A tryptophan sits in a loop of our target, a DUF1488 domain-containing protein from Stenotrophomonas, beside a phenylalanine and near an arginine. An antibody Fv is modelled against this loop and the neighbouring strands and helical surface. Structures and binding effects alike are computed, not measured, and may be mistaken.

Target: MSEEWIIQIQGYIRRGDARIAAEVCVSTPESVAGETEYRCRVRLSPFWGREVEIAGMDSQQAEKLATDFAKSIIGDELLEDEAGQRIQW

Starting Fv: VH: EVQLVESGGGLVQPGGSLRLSCAASGFTSDENWVHWVRQAPGKGLEWVASILPYVDKKSYADSVKGRFTISADTSKNTAYLQMNSLRAEDTAVYYCARDDDDDDDSETTSPFIFAYWGQGTLVTVSS VL: DIQMTQSPSSLSASVGDRVTITCRASQSISNDLAWYQQKPGKAPKLLIYSADTLQSGVPSRFSGSRSGTDFTLTISSLQPEDFATYYCQQVSIFPFTFGQGTKVEIK

Predicted complex (target, then binder):
Amino acid sequence: MSEEWIIQIQGYIRRGDARIAAEVCVSTPESVAGETEYRCRVRLSPFWGREVEIAGMDSQQAEKLATDFAKSIIGDELLEDEAGQRIQW
Amino acid sequence: EVQLVESGGGLVQPGGSLRLSCAASGFTSDENWVHWVRQAPGKGLEWVASILPYVDKKSYADSVKGRFTISADTSKNTAYLQMNSLRAEDTAVYYCARDDDDDDDSETTSPFIFAYWGQGTLVTVSS
Amino acid sequence: DIQMTQSPSSLSASVGDRVTITCRASQSISNDLAWYQQKPGKAPKLLIYSADTLQSGVPSRFSGSRSGTDFTLTISSLQPEDFATYYCQQVSIFPFTFGQGTKVEIK
């Protein structure tokens, strides 16, 4: 099934003369029936080679923690689209 | 099995500089984060800096920002910590640590896992 | 910055005792908490990651748990080789902060 994203960026970061494909994605919080925790899946390529899960006690906390994690890792990186234009996120 | 060996520690005067090395052996990847953690004598652990060599992504503790520079040479499987403008409070054993991946079967993951540690190298900053 | 408050600062226990060490984060850190054992003169050794996941090669008498921002390391039956200082660390966001440590002494 398709997953909804609260952040979905696919672009590039610049390193010297090279552009490296970059992905910043945070999923909509999900829970399993009967469980109290909510989880967001986070992709931060190339900063992480795999998806990670960030859990919160409710959907709002999961979203905040996942977004804060992504922002902490990305910091002040500049992401660009295919045409080289800055992507704001 | 990944093994890490720190070197470059020693005695230095305040205001001086030292360069620490963290050489890795075994199977390693420039897509894994490398960290420096220090421990002042008789004190607890303090994170200092981290680098992802693949894209040269760096982060520093406020206490060292502007004075210390983390770097890596992937052709040598070695990370470095260049320490400038050293102060007495920088006196510590400096450890390097490296991430490992989660078990592929796990749905719950930590983004950072300091799985491998070196033996540490002592830096003493005194007059 | 996230403060990690670890308690107790030290304890003495006998072989076979159940030992519990706690760590409280100043804000939510998800499950992004690790526990380390450090013996004198040695580097820290990872015991638990993701709050409750046992690192490979670590004895099953060690376990971790989370309740909100409170985290617990439990040694179900203390052994003589468990004399050490234990640290928690949050790895949710930079800077990655450690608790102050808990020294466990064997009677």

Numbering is sequential along each chain. Antibody residues are marked VH or VL, and all others belong to the target. Each step is compared with the reference, the best design so far.

## Step 1: VL F94Y

Q: Do the predictions say VL F94Y should be avoided?

A: No, it boosts predicted binding and joins the reference. Either ring at this CDR-L3 position rests on Ile73, while the backbone hydrogen-bonds to Ser72. The added hydroxyl finds no evident partner, but VH Pro111 gains a backbone hydrogen bond to Trp48, so the benefit may be indirect.

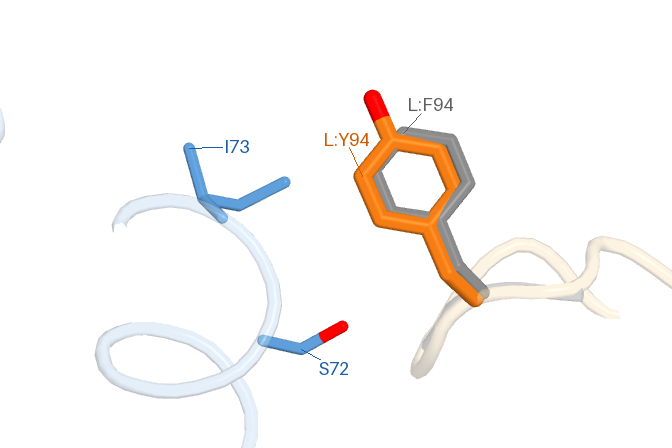
VL F94Y beside Ser72 and Ile73, with the old side chain gray, the new one orange and target residues blue. The close-ups each come from a single predicted structure, whose polar contacts are dashed; the text goes by what most predictions agree on, which may be fewer bonds.

## Step 2: VH W33Q

Q: Would VH W33Q be expected to mature affinity?

A: No, predicted affinity erodes sharply. In CDR-H1, VH Trp33 lies against Trp48 and hydrogen-bonds to the Phe47 backbone; glutamine keeps only the Trp48 contact. Despite new packing elsewhere, VH Val55 loses Ile20, and VH Lys57 loses Phe47 and its bond to Ile73. The rigid indole probably helps seat these neighbours.

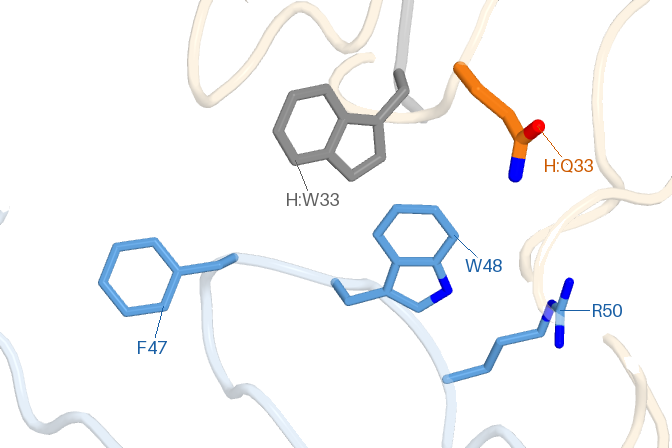
VH W33Q with Phe47, Trp48 and Arg50.

## Step 3: VH D99Y/VL S30N

Q: In short, what is the expected effect of VH D99Y/VL S30N?

A: It is expected to diminish binding. Tyrosine in CDR-H3 packs against Trp48, which aspartate only grazed, and asparagine in CDR-L1 keeps serine's bond to the Ala55 backbone while reaching Gly56. However, VH Ser110 and VH Pro111 lose their backbone bonds to Arg50 and Trp48. Extra packing may not repay those losses, though we cannot blame either mutation alone.

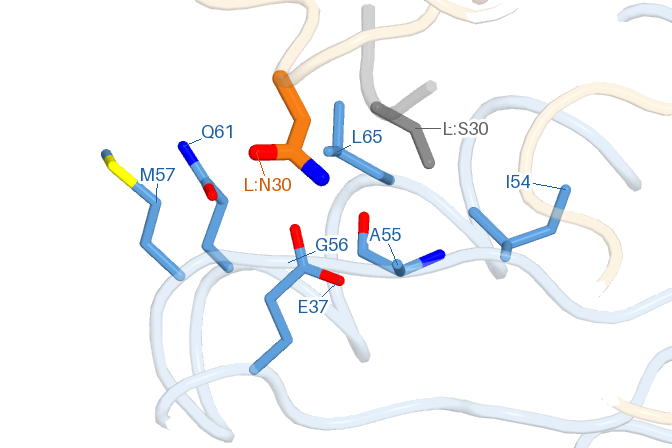
VL S30N near Ile54, Ala55, Gly56 and Gln61.

## Step 4: VH V55F

Q: Is VH V55F predicted to bind more poorly than the reference?

A: Yes, far more poorly. VH Val55, in CDR-H2, nestles among Ile20, Pro46 and Phe47, with its backbone bonded to Arg15. The variant has no reliable placement on the target, so we can only infer that the ring is too large for this hydrophobic niche.

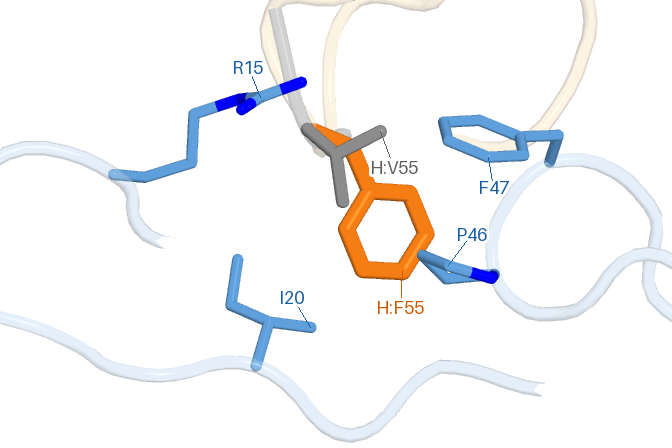
VH V55F laid onto the earlier design's pose, with Arg15, Ile20, Pro46 and Phe47.

## Step 5: VH K57A

Q: Going by the predictions, should we avoid VH K57A?

A: Yes, predicted binding drops steeply. This CDR-H2 lysine lays its hydrocarbon stretch against Phe47, forms a salt bridge with Glu77 and hydrogen-bonds to the backbones of Ile73 and Ile74. Alanine has neither the reach nor the charge, which likely explains why the modelled complex becomes uncertain.

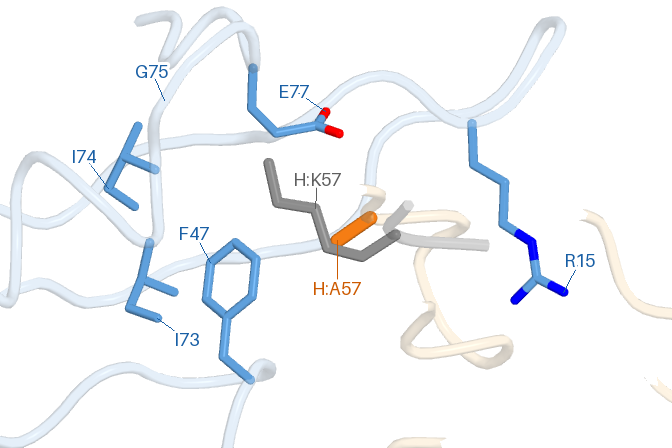
VH K57A with Phe47, Ile73, Ile74 and Glu77.

## Step 6: VL S92F

Q: Would VL S92F count as affinity-maturing in the predictions?

A: Yes, predicted affinity improves, and the mutation is carried forward. Serine in CDR-L3 hardly reaches Phe69, whereas phenylalanine packs against Ile54, Leu65 and Phe69. The ring appears to cover a hydrophobic patch between strand and helix that serine leaves unused.

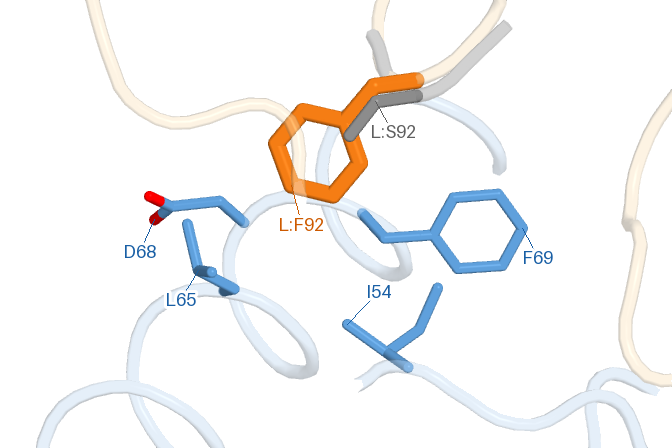
VL S92F with Ile54, Leu65, Asp68 and Phe69.

## Step 7: VH V55W

Q: Briefly, what should we expect from VH V55W?

A: It is expected to diminish binding greatly. Tryptophan is bulkier still than phenylalanine, and again no dependable arrangement emerges. Valine's niche among Ile20, Pro46 and Phe47 seems to demand a compact side chain, not just a hydrophobic one.

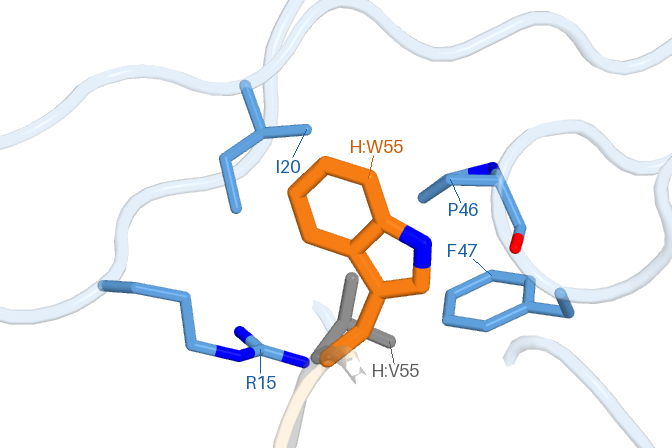
VH V55W laid onto the earlier design's pose, with Arg15, Ile20, Pro46 and Phe47.

## Step 8: VH T109L

Q: Is VH T109L a poorer predicted binder than the reference?

A: No, it is about equivalent, and the reference stands. Threonine in CDR-H3 brushes Val52 and Glu53, while leucine packs against Glu53. A hydrophobic side chain presumably gains little from a charged neighbour.

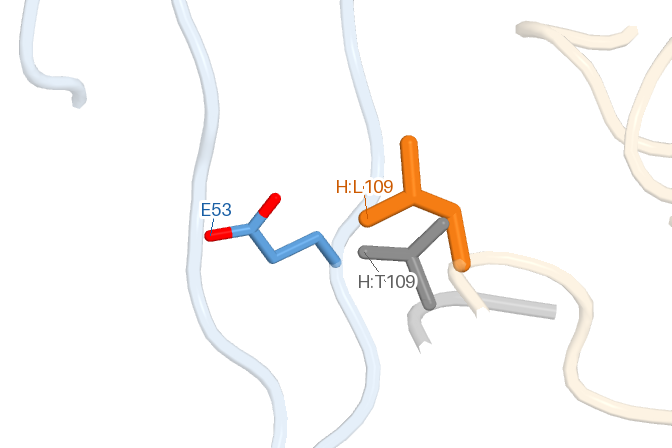
VH T109L beside Glu53.

## Step 9: VH T109V/S110V

Q: Should VH T109V/S110V be avoided, as modelled?

A: No, the pair boosts predicted binding and enters the reference. VH Val109 packs against Trp48 and Arg50 and makes a backbone-to-backbone hydrogen bond with Glu51. VH Val110 has no stable contact, giving up serine's backbone bond to Arg50, but the backbones of VH Asp103 and VH Ser106 now bond to that arginine.

CDR-H3 seems to settle differently, perhaps because valines favor an extended backbone. The gain comes even though VH Trp33 and VH Pro111 lose their hydrogen bonds, and the credit belongs to the pair.

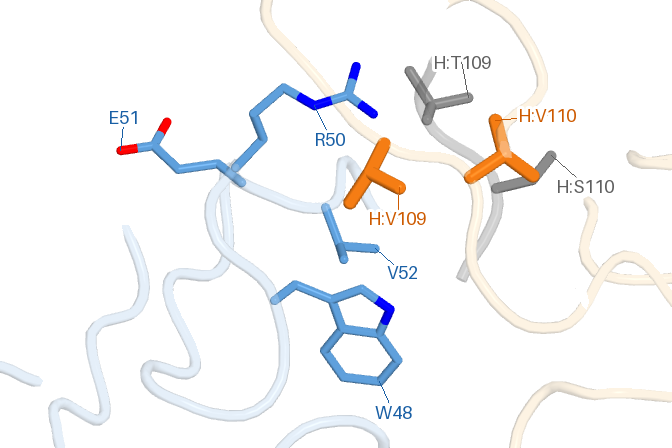
VH T109V/S110V with Trp48, Arg50, Glu51 and Val52, the old binder laid onto the new pose.

## Step 10: VH K57L/VL S30D

Q: Is VH K57L/VL S30D predicted to be affinity-maturing?

A: No, predicted affinity erodes severely, and the docking is uncertain. Leucine cannot reproduce lysine's salt bridge to Glu77 or its bonds to the Ile73 and Ile74 backbones. Aspartate puts a charge where serine bonds to Ala55. Step 5 makes the missing lysine a likely cause, but aspartate may contribute.

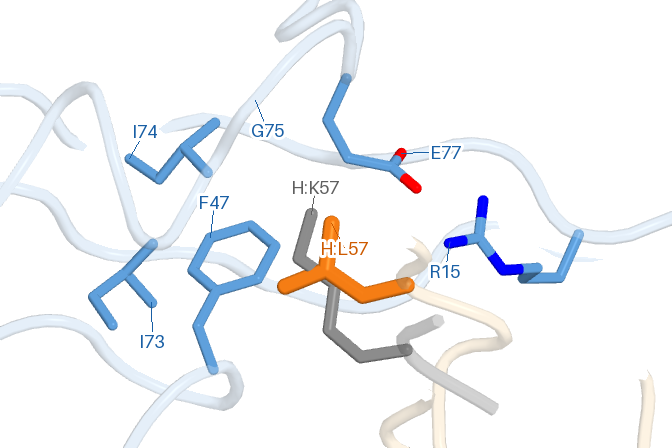
VH K57L with Phe47, Ile73, Ile74 and Glu77.

## Step 11: VH E107Y

Q: What is the expected effect of VH E107Y?

A: Essentially none, so the reference stays. Glutamate and tyrosine alike only skim Arg50 and Glu51. This CDR-H3 position seems too peripheral for the swap to matter.

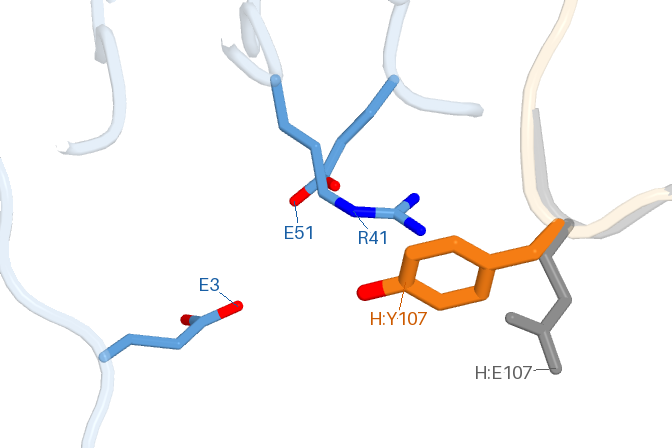
VH E107Y with Glu3, Arg41 and Glu51.

## Step 12: VH D101T

Q: Does VH D101T bind more poorly than the reference in the model?

A: No, predicted binding is equivalent, and aspartate stays. Threonine gives up a CDR-H3 salt bridge to Arg50 and makes no lasting contact. The bridge may be dispensable because other CDR-H3 residues hold that arginine through their backbones.

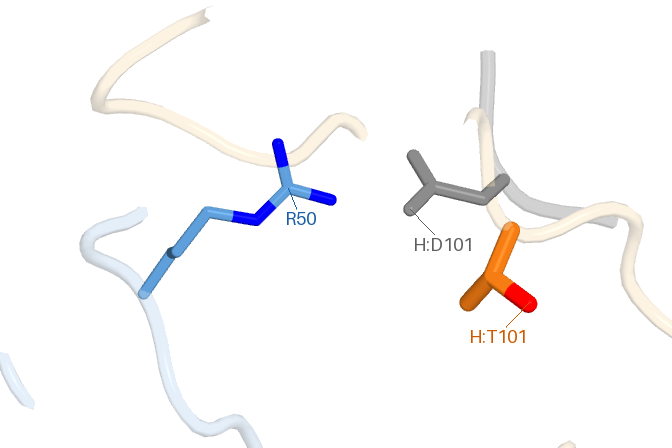
VH D101T beside Arg50.

## Step 13: VL F92R

Q: Do the predictions advise against VL F92R?

A: Yes, predicted binding drops. Phenylalanine contacts Ile54, Leu65, Asp68 and Phe69. Arginine merely grazes Leu65 and Phe69 and forms no salt bridge with Asp68, while VL Ser28 loses its bond to Gln61. As with serine, a polar side chain seems to leave this patch poorly covered.

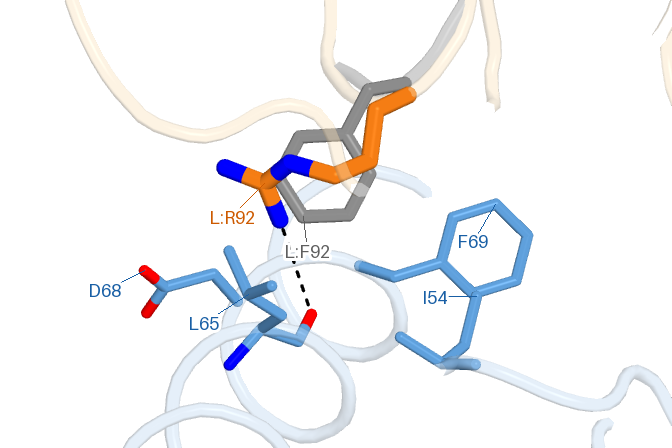
VL F92R with Ile54, Leu65, Asp68 and Phe69.

## Step 14: VH D56I

Q: Would we expect VH D56I to mature affinity?

A: No, predicted affinity stays flat, and the reference is kept. Although it lies between VH Val55 and VH Lys57, this residue only brushes Arg15, whether aspartate or isoleucine. Its charge apparently contributes little.

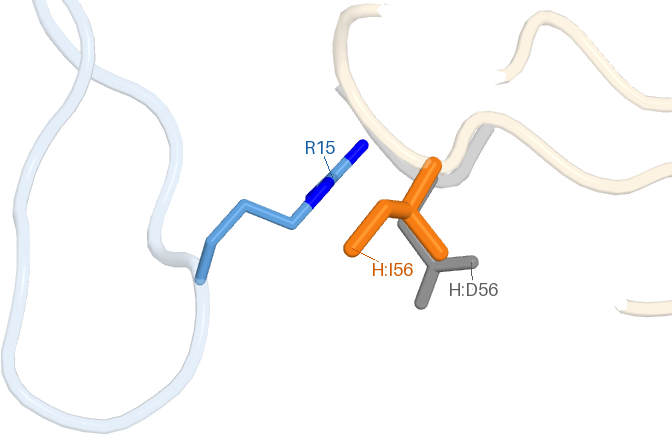
VH D56I beside Arg15.

## Step 15: VH V109E/VL S30R

Q: What is the short forecast for VH V109E/VL S30R?

A: It is expected to diminish binding greatly. Glutamate packs against Trp48 and Val52 but loses valine's Arg50 contact and backbone bond to Glu51. Arginine trades serine's Ala55 bond for packing on Ile54. VH Asp103 and VH Ser106 also release Arg50, and VH Trp33 leaves Trp48. The arrangement from step 9 seems to unravel, though either mutation could be responsible.

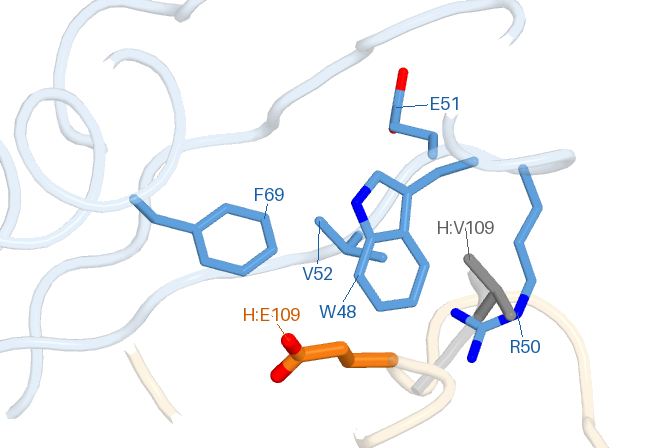
VH V109E with Trp48, Arg50, Glu51, Val52 and Phe69.

## Step 16: VH D56A

Q: Is VH D56A a poorer predicted binder than the reference?

A: No, an equivalent one, and it is not adopted. Alanine, like aspartate and isoleucine, has only glancing contact with Arg15, suggesting that size matters little here too.

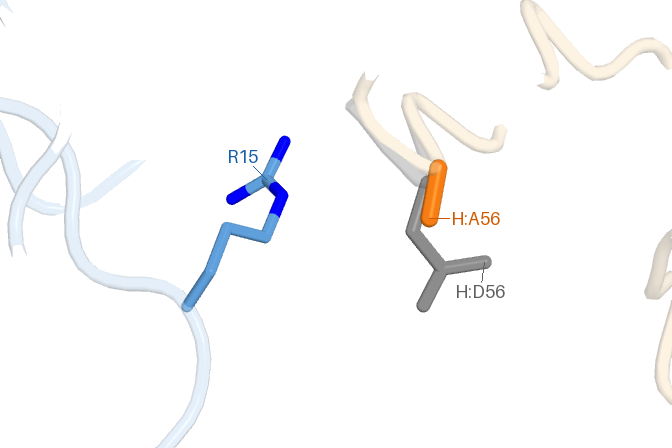
VH D56A beside Arg15.

## What the target wants

The best design combines VH T109V/S110V with VL S92F/F94Y. It is predicted to bind far better than the start, with a confidently modelled interface.

Final Fv: VH: EVQLVESGGGLVQPGGSLRLSCAASGFTSDENWVHWVRQAPGKGLEWVASILPYVDKKSYADSVKGRFTISADTSKNTAYLQMNSLRAEDTAVYYCARDDDDDDDSETVVPFIFAYWGQGTLVTVSS VL: DIQMTQSPSSLSASVGDRVTITCRASQSISNDLAWYQQKPGKAPKLLIYSADTLQSGVPSRFSGSRSGTDFTLTISSLQPEDFATYYCQQVFIYPFTFGQGTKVEIK

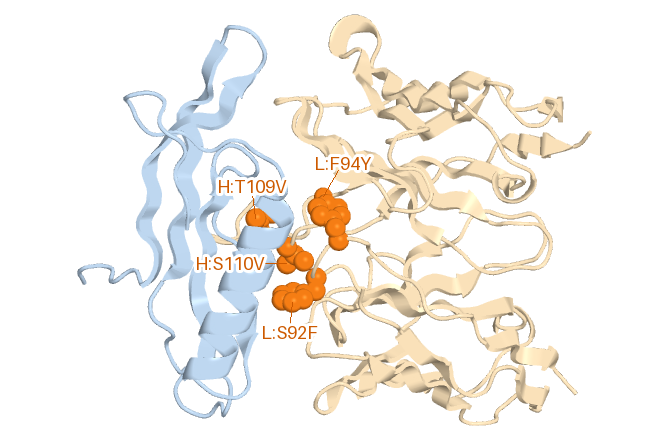
The final complex, with the target pale blue, the binder pale orange and side chains that differ from the start as orange spheres.

Around Phe47 and Trp48, the predictions favor tryptophan at VH 33, compact valine at VH 55, and lysine at VH 57 reaching to Glu77 and the Ile73 and Ile74 backbones. In CDR-H3 they favor paired valines at VH 109 and 110, with backbone bonds to Arg50 and Glu51. On the helical side they favor phenylalanine at VL 92 over Ile54, Leu65 and Phe69, and tyrosine at VL 94 against Ile73.

They argue against large rings at VH 55, replacing VH Trp33 or VH Lys57, and polar side chains at VL 92. Keeping VL Ser30 is prudent, although it only ever changes alongside another mutation. VH 56, 101 and 107 tolerate the substitutions tried, with no predicted gain.